# Editing a minibinder against a Rhodobacterales DUF1436 protein

Target sequence: MLTTEEWIAKRRAEAAERKKRAKPPKVSKDAIINAHRAFTKIVSFAVYRSGCPDPKGYNEYLEPNMNAEDIGREARAALMASRFITPDHPEWESIMRFPTKEEIKALDEAEKARAGVKTLKALYNGAGSVTLTLQDAKIRLKPWRYRGRSSWEGIRGHEDTVLPEDVSDEAFGKAILDALDVSRSA

Starting binder sequence: DDWEFLRDYQGPFLKKYAKELGVDMSEEELEEIFARYKKEYGDFPNLLNAARVLLKYVEEFAKKVN

Predicted complex (target, then binder):
């Protein structure tokens, strides 16, 4: 029976071997829109294979119920701010990581305070979430279903909307609002 | 795929977190944590969402063992 240290070493060796065979990820730009009753939050990601909020990127709490042209313009700004970073990037360890429990709590408390509510249930009441991925000159819009406890899950059977990169701000915003409606009604 | 990347990159972090809670998770127990997440959520939008779920699953595991 392996010791804990032996198990960790074995797992790391297996992961390293898989990484040698893995294809490098394609470059993308990613952002997320979290529409709450009290605000519209838009955040650009630092991206490798998964995305993390980028402290140096686009990070805005905007008005609730934005019109199509405004949300499309701001979403495009967030996508353009997104950075593709690799493991050798000097900021990799500070950005591409799980947040601590303390960081998650601080975020939750700050957003409840901004919304003027006392519970996460109230904060997420009527909320929608859409991720945006720009890759290969296409923008993919993926809506998410709220699962509770500030977490989101995939929507089974949903076909994501795909737009050309050069879509107008108004058409982009309309697609975003439609995707937010899907998210809320899922 | 993204699930394999999440497992490879964050698996050691979760095992370390479990150890901080006083529990040595086996490889099989860790795989069960990721399998549970995939089964219940289907997909994940970002590492913050994954952290919210997976740290909680580890905490639940640690309570059962302790």

The target is a DUF1436 domain-containing protein from Rhodobacterales, possibly a single domain of it, and the binder has 66 residues in three helices. Binder helix 1 lies along a target helix bearing R11 and R18, and joins helix 3 in surrounding target F98. The end of helix 2 and the following loop meet target W144, R147 and W152.

All structures and binding effects here are computed, and however plausible, none is measured. Each round edits the current lead, the best binder so far, beginning with the starting design.

## Round 1

The edits are Y to N at position 41 and L to A at position 55. Binder Y41 rests against target R147, W152 and E153 and hydrogen-bonds to S151 and, through its backbone, G154. Binder L55 only grazes the target.

Assuming the binder acquires both edits, the complex is predicted to be far less stable. Binder N41 hydrogen-bonds to target R147 and touches E153 but loses the other partners, while A55 makes no lasting contact. The missing ring is a likely cause, though A55 may contribute.

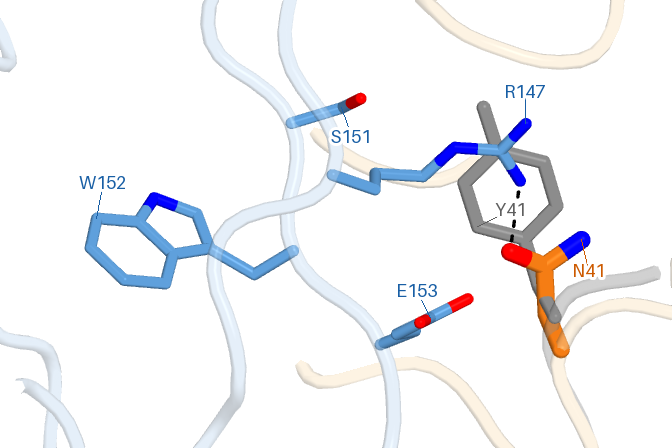
Y to N at position 41 near target R147, S151, W152 and E153, with the old side chain gray, the new one orange and target residues blue. These views use one predicted model apiece and draw its polar contacts as dashes; the text follows the consensus of the predictions, so the two can differ.

## Round 2

This round makes Y to I at position 41 and R to E at position 52. Binder Y41 sits against target W152, while binder R52 touches target I104 and S150 and forms a salt bridge with D108.

Under these edits, predicted affinity drops sharply. Binder I41 keeps only target R147 and E153. Binder E52 gains a hydrogen bond to target S150 but puts negative charge beside D108, so repulsion probably compounds the lost aromatic packing.

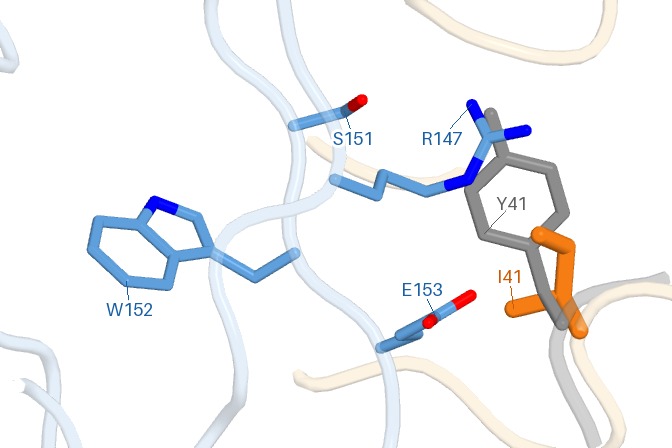
Y to I at position 41, with target R147, S151, W152 and E153.

## Round 3

The edits are F to N at position 13 and D to E at position 43. Binder F13 touches target F98, and binder D43 pairs with target K142 while lying against W144.

Together they make modelled binding about the same, and the lead stays. Both new residues keep those contacts, and E43 also reaches target G154. The longer acid apparently does the same job.

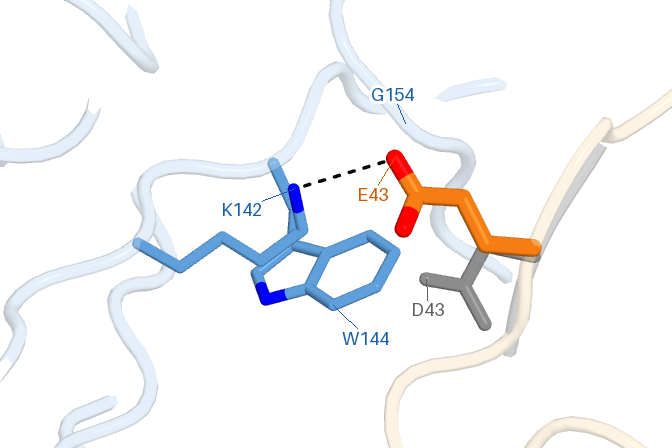
D to E at position 43, with target K142, W144 and G154.

## Round 4

Here Y to F at position 17 accompanies E to Q at position 59. Binder Y17 brushes target K101, with which binder E59 forms a salt bridge.

Swapping these in is expected to leave an about equally good binder, so the lead is unchanged. Both new residues merely skim target K101. The lost salt bridge seems to be worth little, as is common for charge pairs exposed to water.

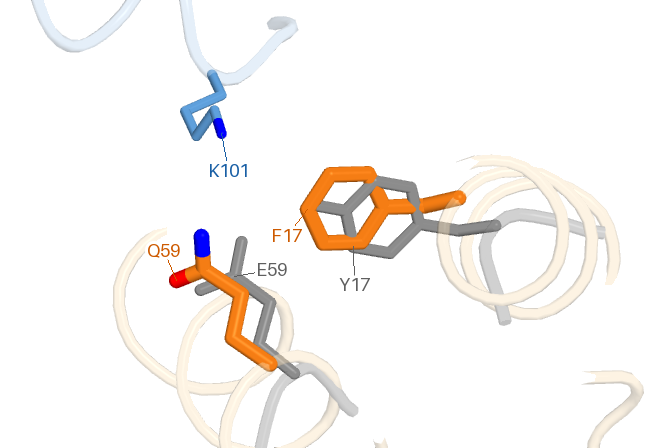
E to Q at position 59 and Y to F at position 17, with target K101.

## Round 5

The edits are Y to M at position 41 and E to Y at position 59. Binder Y41 contacts target R147 and the stretch from S151 to G154, while binder E59 pairs with target K101.

Against the current lead, this variant is predicted to bind far more weakly. Binder M41 retains only target R147 and E153, and Y59 finds no stable partner. All the replacements at position 41 lose target S151, W152 and G154, which points to the tyrosine, although it is never edited alone.

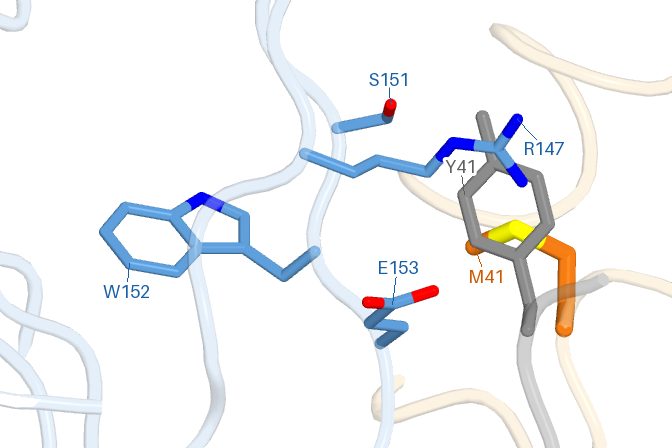
Y to M at position 41, with target R147, S151, W152 and E153.

## Round 6

This round makes L to I at position 14 and A to V at position 50. Both original residues lie against target F98.

With both edits, the modelled complex is about as stable as before, and the lead stays. Binder I14 and V50 still meet target F98, though binder L6 loses it. This hydrophobic cluster seems to tolerate modest reshaping.

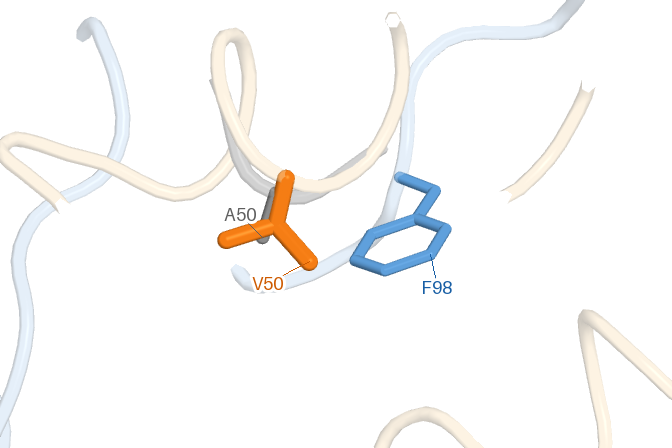
A to V at position 50, with target F98.

## Round 7

The edits are E to Y at position 40 and R to V at position 52. Binder E40 holds target R147 by a salt bridge and a backbone hydrogen bond, and binder R52 pairs with target D108.

Under this pair, computed affinity goes down. Binder Y40 simply leans on target R147, and binder V52 touches only target I104. Giving up complementary charges at both sites probably explains the decline.

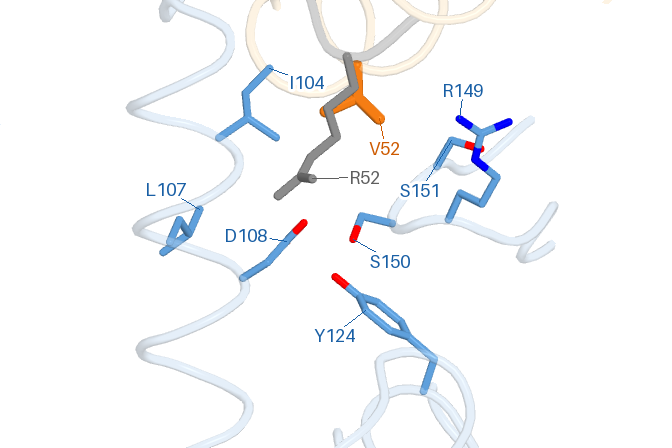
R to V at position 52, with target residues including I104, D108 and S150.

## Round 8

Next come E to Y at position 27 and P to Y at position 45. Binder E27 touches target W7 and pairs with R11, close to the like-charged E14. Binder P45 rests on target W144.

The edits make predicted binding weaker. Binder Y27 keeps only target W7, while binder Y45 reaches target I32, T131, W144 and W152 and hydrogen-bonds to N34 and S129. Losing the salt bridge, or proline's restraint on the loop, may outweigh these added contacts.

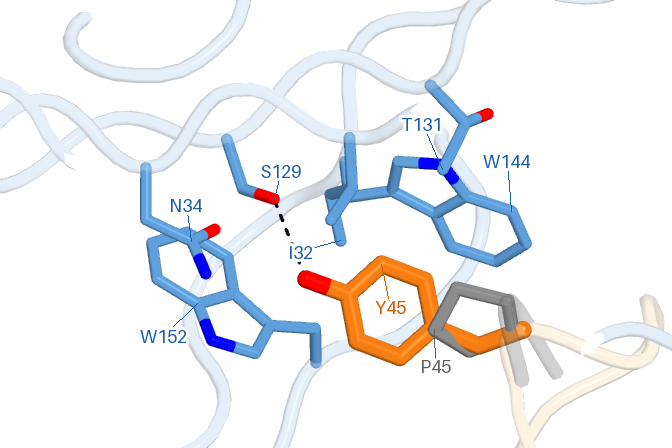
P to Y at position 45, with target I32, N34, S129, T131, W144 and W152.

## Round 9

The edits are K to E at position 15 and N to D at position 46. Binder K15 hardly reaches target T4, and binder N46 sits against target F45.

Swapping these in is predicted to give a far stronger binder, and both carry forward in the new lead. Binder E15 touches target W7 and forms a salt bridge with R11, while binder D46 stays on target F45. Elsewhere, binder E4 pairs with target K19. Added negative charge plausibly suits this basic surface, but the two edits' shares cannot be separated.

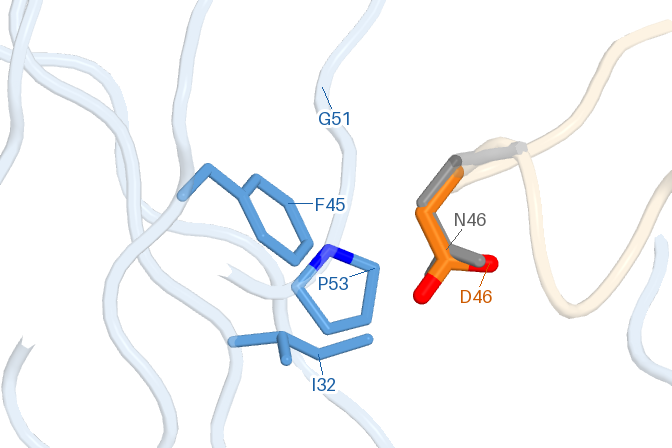
N to D at position 46, with target I32, F45, G51 and P53.

## Round 10

This round makes Q to W at position 10 and E to W at position 40. Binder Q10 hydrogen-bonds to the backbone of target M96 and F98 and touches R97 and F98. Binder E40 pairs with target R147.

Compared with the current lead, the variant is expected to bind more weakly. Binder W10 lies on target M96 and F98, and binder W40 on target R147, but the polar bonds at both positions vanish. Bulk seems a poor substitute for them.

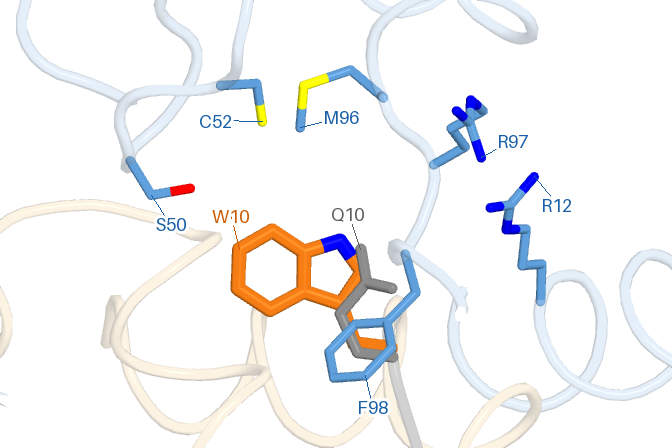
Q to W at position 10, with target residues including M96, R97 and F98.

## Round 11

The edits are L to I at position 6 and L to E at position 47. Both leucines touch target F98, and L47 also meets target C52 and M96 and bonds backbone to backbone with G51.

Given these edits, the complex is predicted to be less stable. Binder I6 has no persistent contact. Binder E47 keeps target G51 and C52 and hydrogen-bonds to S50, but leaves M96 and F98. Thinner hydrophobic cover around target F98 is the likely cost.

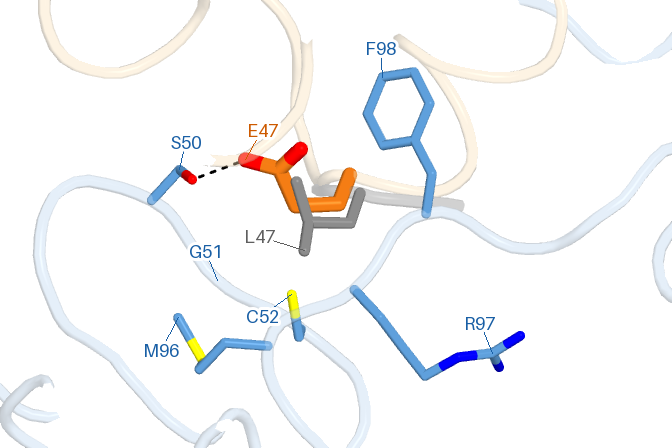
L to E at position 47, with target S50, G51, C52, M96, R97 and F98.

## Round 12

Here D to E at position 8 accompanies Y to I at position 9. Binder D8 touches target A15 and pairs with R18 and K19. Binder Y9 rests on target W92, and its backbone hydrogen-bonds to target R12.

Under these edits, predicted affinity goes up, and both join the lead. Binder E8 keeps only the bridge to target K19. Binder I9 retains the backbone bond and settles against target R12 and A15, while binder F13 gains target R12 and R97 and binder D2 pairs with target R49. Helix 1 may seat better with the smaller side chain at position 9.

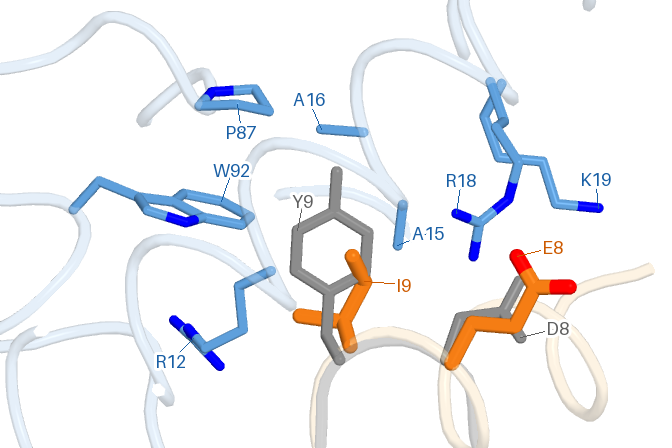
Y to I at position 9 and D to E at position 8, with target residues including R12, A15, R18, K19 and W92.

## Round 13

The edits are I to Y at position 9 and D to N at position 46, both restoring starting residues. Binder I9 touches target R12 and A15, and binder D46 touches target F45.

The reversions make modelled binding far weaker. Binder Y9 meets target A15, A16 and W92 but loses R12, and the salt bridges from binder D2 and E4 disappear. With E8 and E15 still present, the result suggests that I9, D46 or both matter. Binder N46 still touches target F45, so contacts do not explain any preference there.

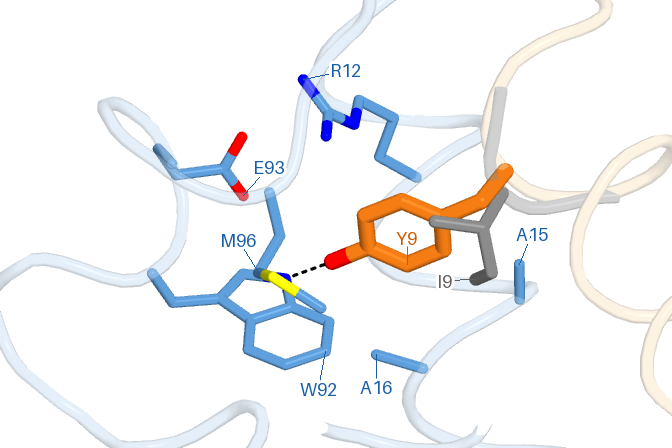
I to Y at position 9, with target residues including R12, A15, A16 and W92.

## Round 14

This round makes F to Y at position 13 and N to S at position 49. Binder F13 nestles among target I8, R12, R97 and F98. Binder N49 touches target S151 and hydrogen-bonds to the backbone of W152.

Swapping these in is expected to leave a weaker binder. Binder Y13 keeps only target I8 and F98, and binder S49 falls out of contact. Serine is probably too short to reach, and the added hydroxyl may displace the ring at position 13.

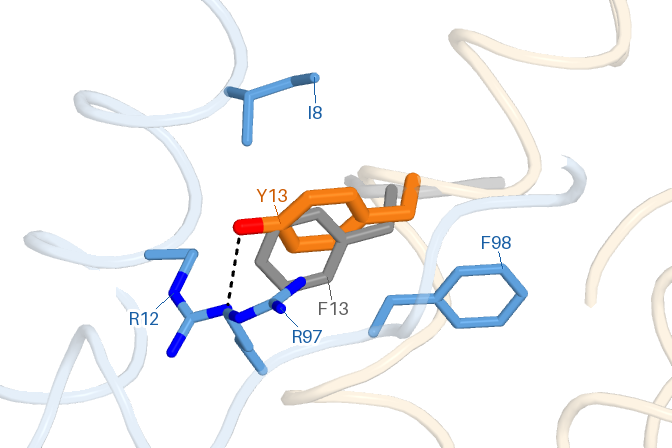
F to Y at position 13, with target I8, R12, R97 and F98.

## Round 15

The edits are L to V at position 6 and E to G at position 59. Binder L6 contacts target F98, and binder E59 pairs with target K101.

Against the current lead, this variant is predicted to bind far more weakly. Binder V6 only brushes target S50, G59 has no steady partner, and binder D2 and E4 lose their salt bridges. Since the bridge to target K101 seems dispensable in round 4, lost packing on F98 or helix destabilization by glycine is the likelier cause.

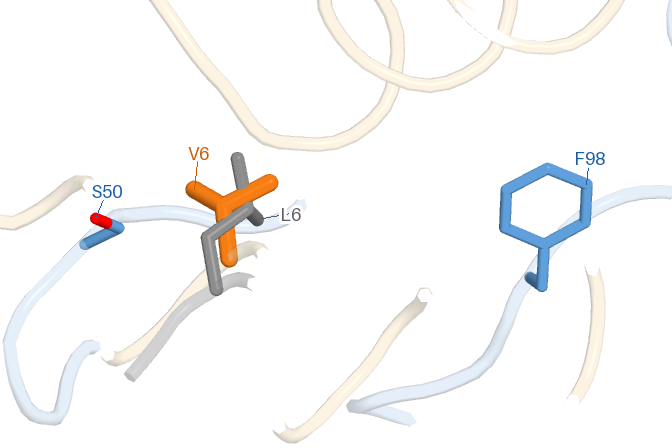
L to V at position 6, with target S50 and F98.

## What the target wants

The best design overall is the lead from round 12: DDWEFLREIQGPFLEKYAKELGVDMSEEELEEIFARYKKEYGDFPDLLNAARVLLKYVEEFAKKVN

It carries D to E at position 8, Y to I at position 9, K to E at position 15 and N to D at position 46. Its interface is confidently modelled, and its predicted binding is far better than the starting design's.

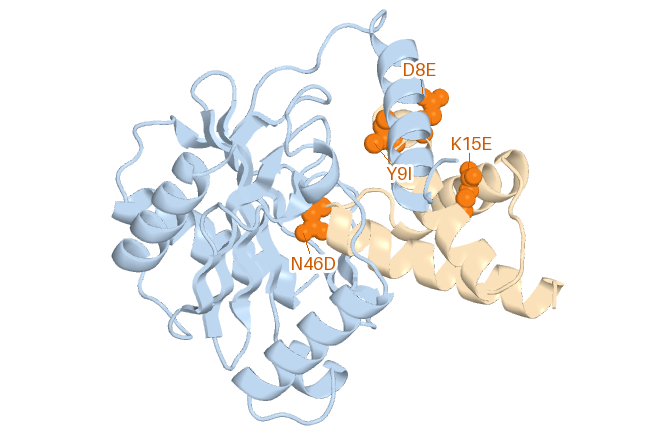
The final complex, with the target pale blue, the binder pale orange and side chains that differ from the start as orange spheres.

The predictions favor hydrophobic cover for target F98, with leucines at binder positions 6 and 47 and some freedom at 14 and 50. They favor binder Y41 against target R147 and W152, Q10 and N49 for bonds to the target backbone, and I9 with F13 beside target R12. The preferred charges complement the target: acids at binder positions 2, 4, 8, 15 and 40 face basic residues, and binder R52 faces target D108. Binder D46 belongs to the favored combination too, for unclear reasons.

Because the edits come in pairs, these assignments remain inferences. The predictions argue against removing the ring at position 41, placing acids at 47 or 52, using beta-branched residues at 6 or glycine at 59, and trading the polar bonds at 10, 27 or 40 for aromatic bulk.